# Side-chain replacements in an antibody Fv against HypC

Target, the bacterial hydrogenase assembly protein HypC: MCLAYPGKIKKIKGDKAMVDFSGIVKEVNISLAKVKAGDYVIVHAGFAIQKMTKEDAWAAIDLFAKN

Starting Fv, numbered sequentially along each chain: VH: QVQLVQSGAEVKKPGSSVKVSCKASGGAFYFAEIGWVRQAPGQGLEWVGSVITILDKANYARKFQGRVTITADKSSNIAYMELTSLRFEDTAVYYCARYEYSPPSDPGGPFSVYIGVWGQGTTVTVSS VL: QSALTQPPSASGSPGQSVTISCTGTYNDVRYSLPISWYQQHAGKVPKLMIFEVSKRASGVPDRFSGSKSGNTASLTVSGLQAEDEADYYCSSYNIKKLTTVFGGGTKLTVL

This is the structural model for those sequences.
């Protein structure tokens, strides 16, 4: 498991969101970031800590798959 | 197996700067958090700062704010710590460290974040 | 901001138990993550012993245990052996600030 990995926000409820990590959906705390459904985020230790662009998120996912 | 190999010892004069390198092998450097911890002679461990590689996001202990810069070069898998305006009190062994984390044992509990791998240390001596 | 306070020293005879405390504000902040403990022998690199308050890192003997009560975490070394003589540090990570803090360290002496 990576320390910081991108995912896509699916559903939001309060301080939590369901986040899609390339087909695997997990609950994530979003209290540290202002996000909406469809946003890409870096998730660290169960928290969305920063938004990122779709392009940057997929570049990171692609780099992980190669390594 | 993750390994962290640091640059060699440095002797510096007060007022100068030092840049210590930390080369990571094994594991996914791009997604890592790399920290820097120092230890002055006879003293305890002191956190200097860290960087989250994918974000180029560095955070520093208040004591070092304005004097330290921590960076990561994703293409070479090397993290750097540069400390400027060196003082005698900056004499220490400087460790780089790779953070690890684990999901909670208890459902709904918090993740753990801790240091799993330490570099061998780089001695920086500030002397006239 | 967060400070972790440890006693500067602790001691025990072989076979006894010694407990090292780590007191701070990490319990009261939803963004302060669970305590970890590190052992450092003189002249050596620190080594992870305990994470998530009470979980032993791989290869750590079960005579090392961790616990928490209120804002105080404890490392207990039972069946004390000469090789346990070392410095011990607690540490906490803040996920909001992305910062780490260490306790001041406890020198454990085996008498």
């Amino acid at each position: 498991m990576c320390l910081a990995y991108p995912g896509k926000i699916k559903k939001i409820k309060g301080d939590k969101a369901m986040v899609d990590f390339s087909g695997i959906v997990k609950e994530v705390n979003i209290s540290l970031a202002k996000v909406k459904a469809g946003d890409y985020v870096i998730v660290h230790a169960g928290f969305a800590i920063q938004k990122m662009t779709k392009e940057d998120a997929w570049a990171a996912i692609d780099l992980f798959a190669k390594n | 197996q993750v390994q962290l190999v640091q640059s060699g010892a440095e002797v510096k004069k007060p007022g100068s700067s030092v840049k210590v390198s930390c080369k990571a092998s094994g594991g996914a450097f791009y997604f890592a958090e790399i920290g820097w911890v120092r230890q002055a002679p006879g003293q305890g461990l002191e956190w200097v700062g860290s960087v989250i590689t994918i974000l180029d996001k560095a955070n520093y202990a208040r004591k070092f704010q304005g004097r330290v810069t921590i960076t990561a070069d994703k293409s070479s898998n090397i993290a750097y710590m540069e400390l400027t305006s060196l003082r005698f009190e900056d004499t220490a062994v400087y460790y780089c460290a790779r953070y690890e984390y684990s999901p909670p044992s208890d459902p709904g509990g918090p993740f753990s974040v801790y240091i799993g791998v330490w570099g061998q240390g780089t001695t920086v001596t500030v002397s006239s | 901001q967060s400070a972790l306070t440890q006693p500067p020293s602790a001691s025990g005879s072989p076979g006894q138990s010694v407990t090292i405390s780590c007191t701070g504000t990490y319990n009261d902040v939803r963004y302060s993550l669970p305590i970890s403990w590190y052992q450092q022998h003189a002249g050596k690199v620190p080594k992870l012993m305990i994470f998530e308050v009470s979980k032993r890192a791989s290869g750590v003997p079960d005579r090392f245990s961790g616990s928490k009560s209120g804002n105080t975490a404890s490392l207990t070394v039972s069946g004390l052996q000469a090789e346990d003589e070392a410095d011990y540090y607690c540490s906490s990570y803040n996920i909001k600030k992305l910062t780490t803090v260490f306790g001041g360290g406890t020198k454990l002496t085996v008498l």

All structures and binding outcomes here were predicted computationally, and none was measured in an experiment.

## 1. VL I to L at position 95

In CDR-L3 of the starting design, the first baseline, I95 lay against target L32, H44 and F47. The change to leucine greatly decreased predicted affinity. L95 kept target L32 and F47 but exchanged H44 for A45. Since the two side chains are equal in size, this site probably depended on shape as well as hydrophobicity.

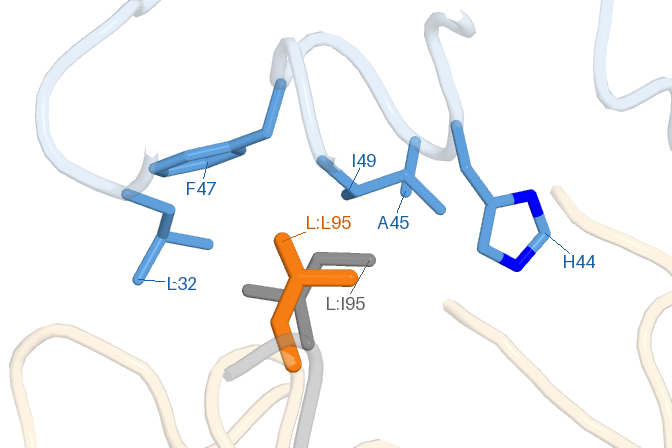
VL I (gray) to L (orange) at position 95, with target L32, H44, A45, F47 and I49 in blue. Each close-up shows one of several predicted models, with close polar atoms joined by dashes; a bond that most other predictions lack is treated as absent in the text.

## 2. VH I to E at position 52

I52, in CDR-H2, grazed target A4, H44 and I49. With glutamate there, the Fv was predicted to bind far less strongly. E52 hydrogen-bonded to target H44, but VH F31 lost its backbone hydrogen bond with target A4. Placing a charge in these largely nonpolar surroundings probably cost more than the new bond returned.

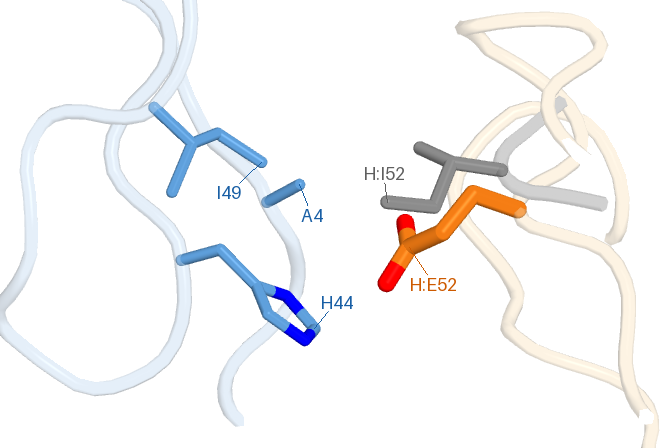
VH I to E at position 52, with target A4, H44 and I49.

## 3. VL L to S at position 98

L98, in CDR-L3, made only marginal contact with target H44. Introduced into the baseline, serine loosened modelled binding. S98 had no lasting target contact, VL Y93 settled against target H44, and VH F31 lost target Y5. The small side chain may have given neighbouring residues less support.

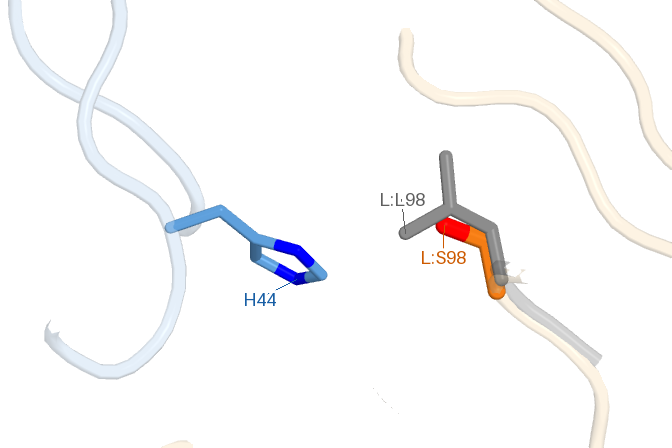
VL L to S at position 98, with target H44.

## 4. VH P to L at position 110

P110, in CDR-H3, had no consistent contact with the target. The leucine variant was predicted to bind better and became the baseline. L110 rested against target F47, probably extending the hydrophobic cover that VL Y31 and I95 already gave this ring.

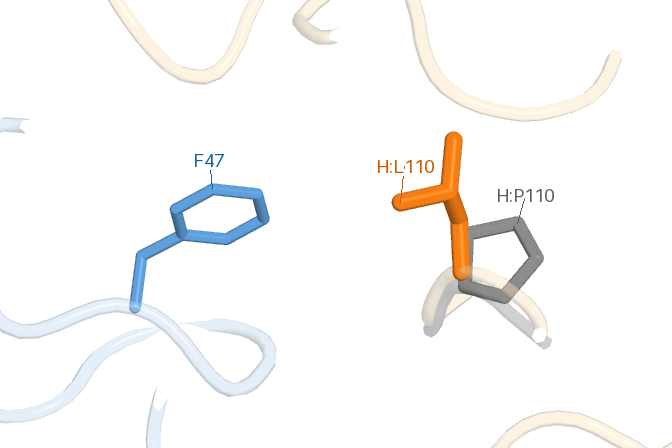
VH P to L at position 110, with target F47.

## 5. VL L to Q at position 98

L98 still only brushed target H44. For the glutamine variant, computed affinity stayed about level, and the baseline was retained. Q98 made no persistent target contact, and VH I54 lost a contact with target A60. Set beside serine, this suggested that bulk mattered more than hydrophobicity here, although the baselines differed.

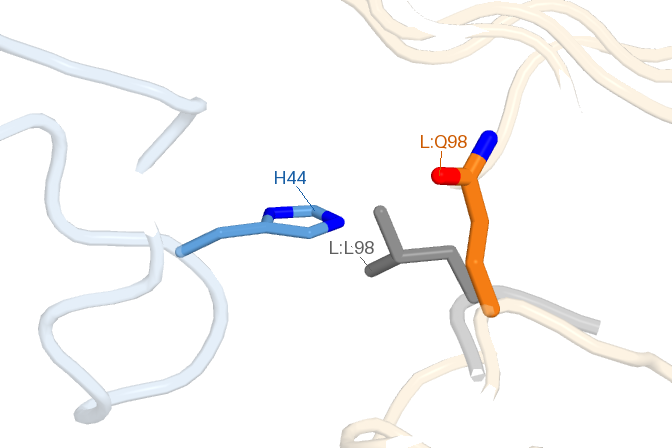
VL L to Q at position 98, with target H44.

## 6. VH A to R at position 28

A28, in CDR-H1, had no regular partner on the target. The change to arginine increased predicted affinity and was carried forward. R28 lay against target F64 and hydrogen-bonded to its backbone. The long side chain probably helped by reaching the end of the target helix, where exposed carbonyls suit a positively charged donor.

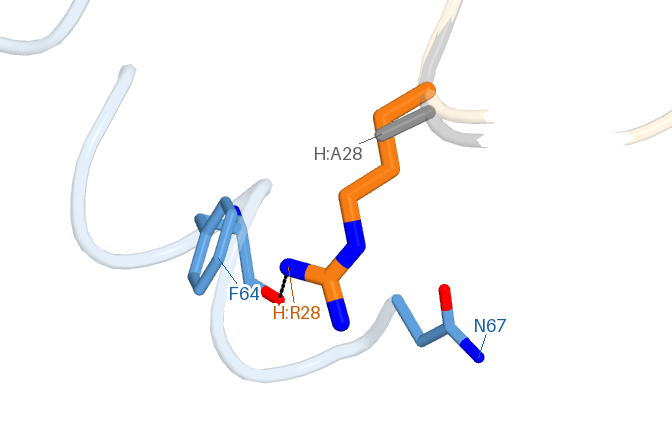
VH A to R at position 28, with target F64 and N67.

## 7. VH K to T at position 57

K57, in CDR-H2, made glancing contact with target Q50. With threonine, the Fv was expected to bind about as strongly, and the baseline stood. T57 met the same residue just as lightly, suggesting that neither lysine's length nor its charge contributed much.

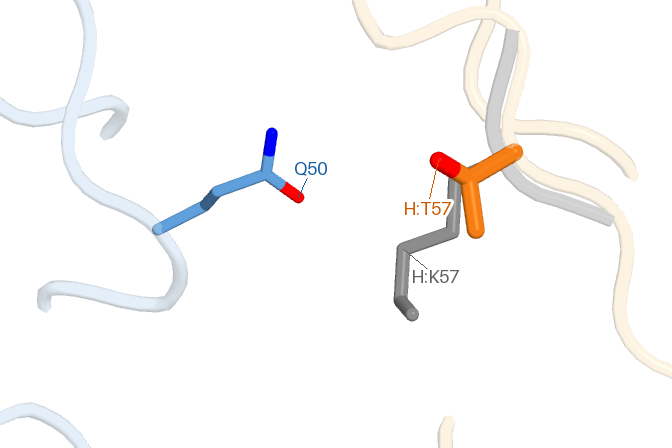
VH K to T at position 57, with target Q50.

## 8. VH E to R at position 33

E33, in CDR-H1, hydrogen-bonded to H44 on a target strand. Built into the baseline, arginine sharply loosened predicted binding. R33 only skimmed the histidine, and the bond was gone. A bulkier, positive donor was probably a poor substitute for a carboxylate acceptor at this central site.

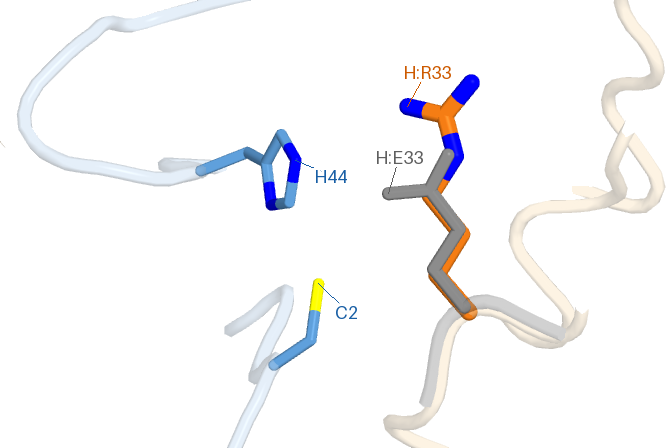
VH E to R at position 33, with target C2 and H44.

## 9. VL Y to I at position 31

Y31, in CDR-L1, hydrogen-bonded to target S31 and leaned against target L32 and F47. The isoleucine variant was predicted to bind worse and was dropped. I31 kept only a faint contact with target L32, and VH Y101 lost target M1. Hydrophobicity alone apparently could not replace tyrosine's reach and hydroxyl.

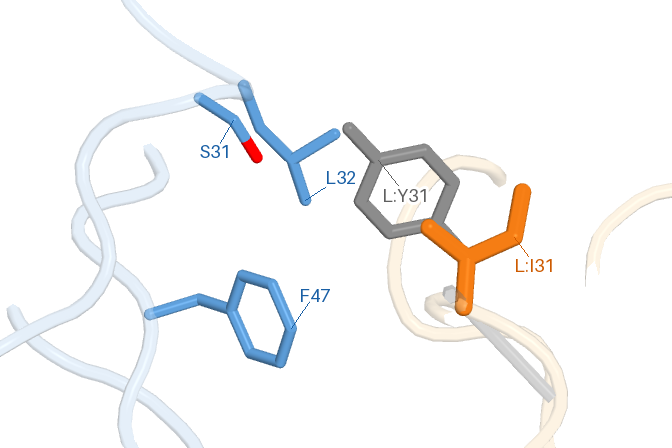
VL Y to I at position 31, with target S31, L32 and F47.

## 10. VL Y to K at position 31

The same tyrosine spanned target S31, L32 and F47 in the baseline. For the lysine variant, computed affinity fell. K31 lay along target L32 but lost the other partners. A long, flexible chain seemed unable to stand in for a flat ring with a polar tip.

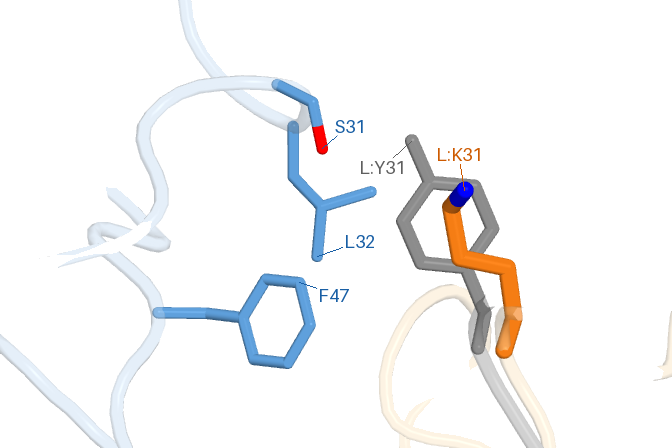
VL Y to K at position 31, with target S31, L32 and F47.

## 11. VH E to A at position 100

E100, in CDR-H3, scarcely reached target L3. The change to alanine left predicted affinity essentially unaltered and was not adopted. A100 had no stable target contact, and VH Y101 lost target M1. Neither that contact nor the carboxylate appeared essential.

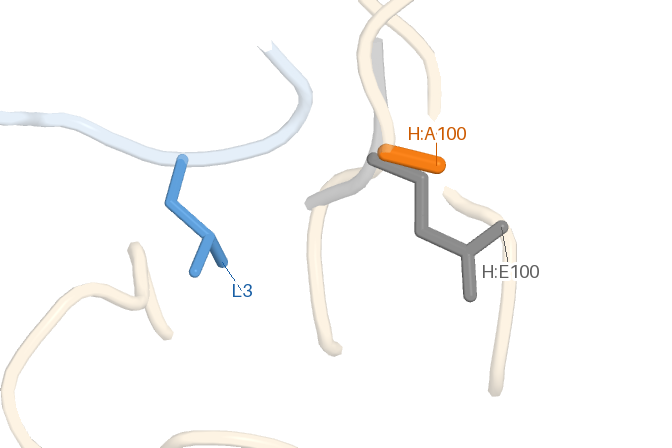
VH E to A at position 100, with target L3.

## 12. VH F to L at position 31

F31, in CDR-H1, nestled among target Y5, A60 and F64 and shared a backbone hydrogen bond with target A4. With leucine, the Fv was predicted to bind less strongly. L31 touched target C2 and F64, and its backbone bond shifted to target L3. VH Y30 gained contact with target F64, while VH R28 lost its hydrogen bond there. The larger ring probably seated the loop better between the target's N-terminal segment and its helix.

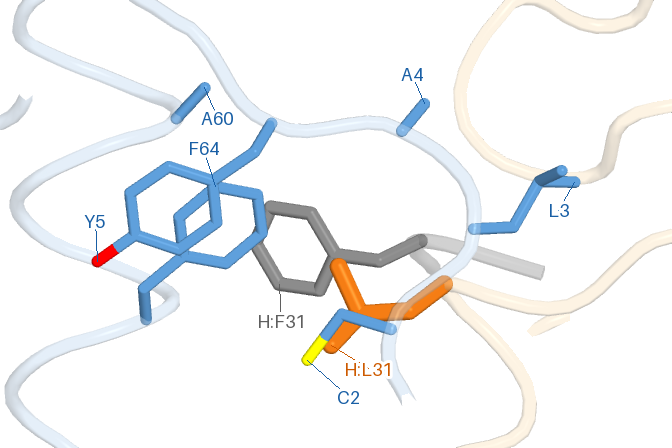
VH F to L at position 31, with target C2, L3, A4, Y5, A60 and F64.

## 13. VL Y to T at position 31

Baseline Y31 bonded to target S31 and covered target L32 and F47. Threonine in its place loosened modelled binding. T31 merely grazed target L32, and VH Y101 again lost target M1. Its hydroxyl probably sat on too short a side chain, and like isoleucine and lysine it failed to engage target S31 or F47.

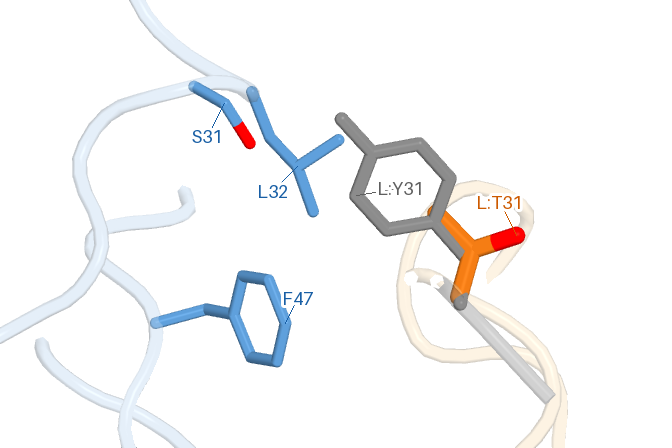
VL Y to T at position 31, with target S31, L32 and F47.

## 14. VH Y to E at position 101

Y101, in CDR-H3, lay across target M1, C2 and L3 and hydrogen-bonded to the C2 backbone. The glutamate variant was predicted to bind better and was kept as the baseline. E101 retained target L3, gave up M1 and C2, and hydrogen-bonded to target H44 and the A45 backbone. Polar bonds to the middle of the site were probably worth more than a hold on the potentially mobile N-terminus.

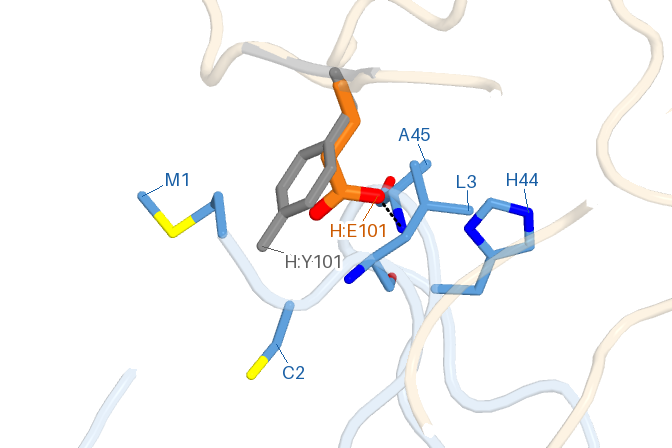
VH Y to E at position 101, with target M1, C2, L3, H44 and A45.

## 15. VH I to Y at position 54

I54, in CDR-H2, sat against I42 on a target strand. For the tyrosine variant, predicted affinity fell. Y54 kept target I42, added M52 and A60, and hydrogen-bonded to the target D56 backbone, while VH Y30 lost target A60. The ring may have displaced its neighbour, but the contacts did not clearly explain the decline.

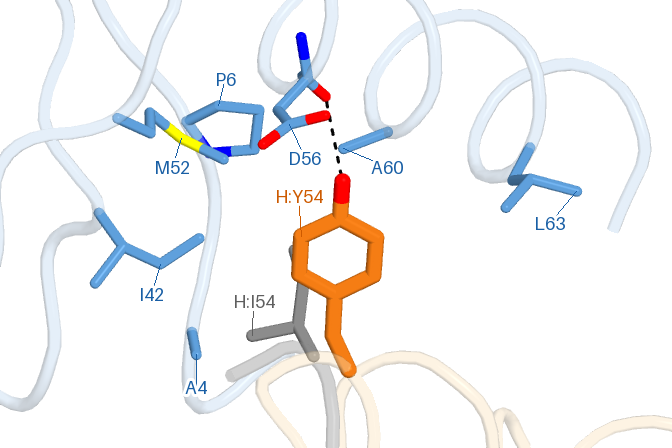
VH I to Y at position 54, with target residues including I42, M52, D56 and A60.

## 16. VH V to P at position 113

V113, in CDR-H3, lightly touched target H44 and A45. The change to proline decreased computed affinity. P113 pressed closer to both, but VH F111 lost target A45 and G46, and VH L110 moved from target F47 to G46. Proline's constrained backbone probably reshaped the loop at its neighbours' expense.

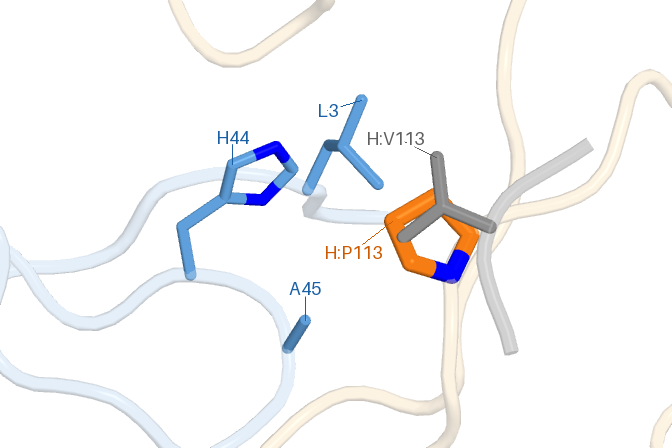
VH V to P at position 113, with target L3, H44 and A45.

## 17. VL L to I at position 98

L98 sat just within reach of target H44. With isoleucine, the Fv was expected to bind about as strongly, so leucine stayed. I98 touched the histidine just as faintly, VH I54 gained target M52, and VL R30 lost its salt bridge with target D15. As with glutamine, a side chain of roughly leucine's size seemed sufficient.

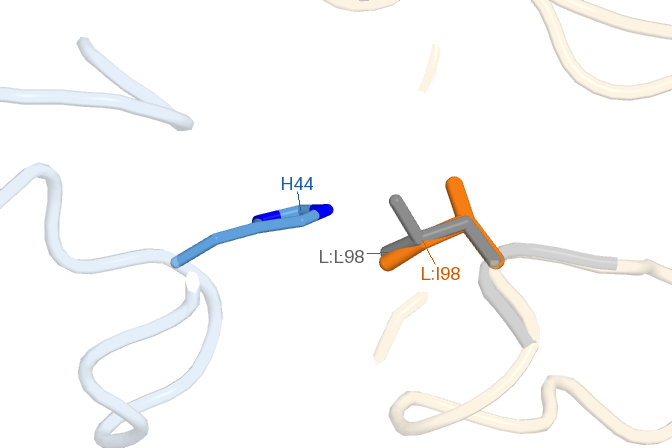
VL L to I at position 98, with target H44.

## 18. VH F to D at position 111

F111, in CDR-H3, covered the target loop residues A45 and G46. Placed in the baseline, aspartate roughly preserved predicted binding and was not carried forward. D111 kept only target A45. Tolerance of so different a replacement suggested that the aromatic ring was dispensable.

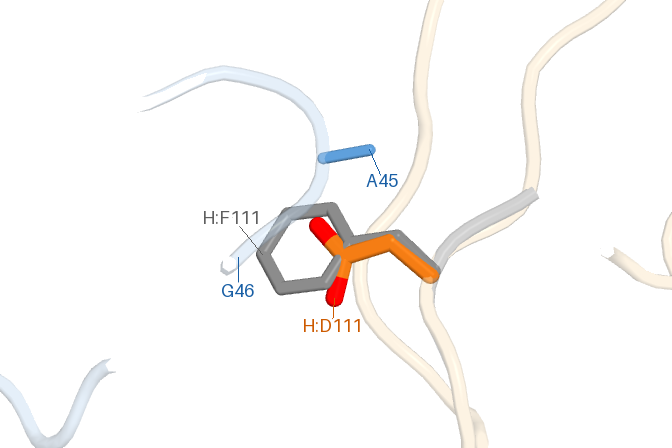
VH F to D at position 111, with target A45 and G46.

## The final design

The best design was variant 14: VH: QVQLVQSGAEVKKPGSSVKVSCKASGGRFYFAEIGWVRQAPGQGLEWVGSVITILDKANYARKFQGRVTITADKSSNIAYMELTSLRFEDTAVYYCARYEESPPSDPGGLFSVYIGVWGQGTTVTVSS VL: QSALTQPPSASGSPGQSVTISCTGTYNDVRYSLPISWYQQHAGKVPKLMIFEVSKRASGVPDRFSGSKSGNTASLTVSGLQAEDEADYYCSSYNIKKLTTVFGGGTKLTVL

It carried three VH replacements: A to R at position 28, Y to E at position 101, and P to L at position 110. It was predicted to bind far better than the start, and its interface was modelled with confidence. In that structure, VH R28 lay against target F64 and N67 without the hydrogen bond seen earlier.

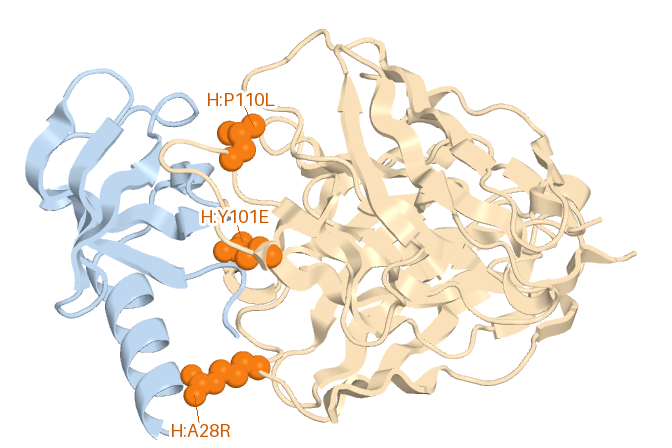
The final complex, with the target pale blue, the Fv pale orange and the replaced side chains as orange spheres.

## What the predictions favored against HypC

The predictions favored well-placed hydrogen-bond partners around target H44, supplied by VH E33, VH E101 and VL Y93. Over target L32 and F47 they favored fitted hydrophobic cover: isoleucine at VL 95, tyrosine at VL 31, which also bonded to target S31, and leucine at VH 110 against target F47. Toward the target helix they preferred phenylalanine at VH 31 and a long arginine at VH 28, and beside target I42 they preferred isoleucine to tyrosine at VH 54.

VH 57, 100 and 111 tolerated the replacements tried, and VL 98 accepted side chains of similar bulk but not serine. The predictions argued most strongly against arginine at VH 33, glutamate at VH 52 and leucine at VL 95, and also against proline at VH 113 or removing the ring at position 31 of either chain. Added contacts alone did not ensure better predicted binding, particularly when neighbouring residues lost theirs.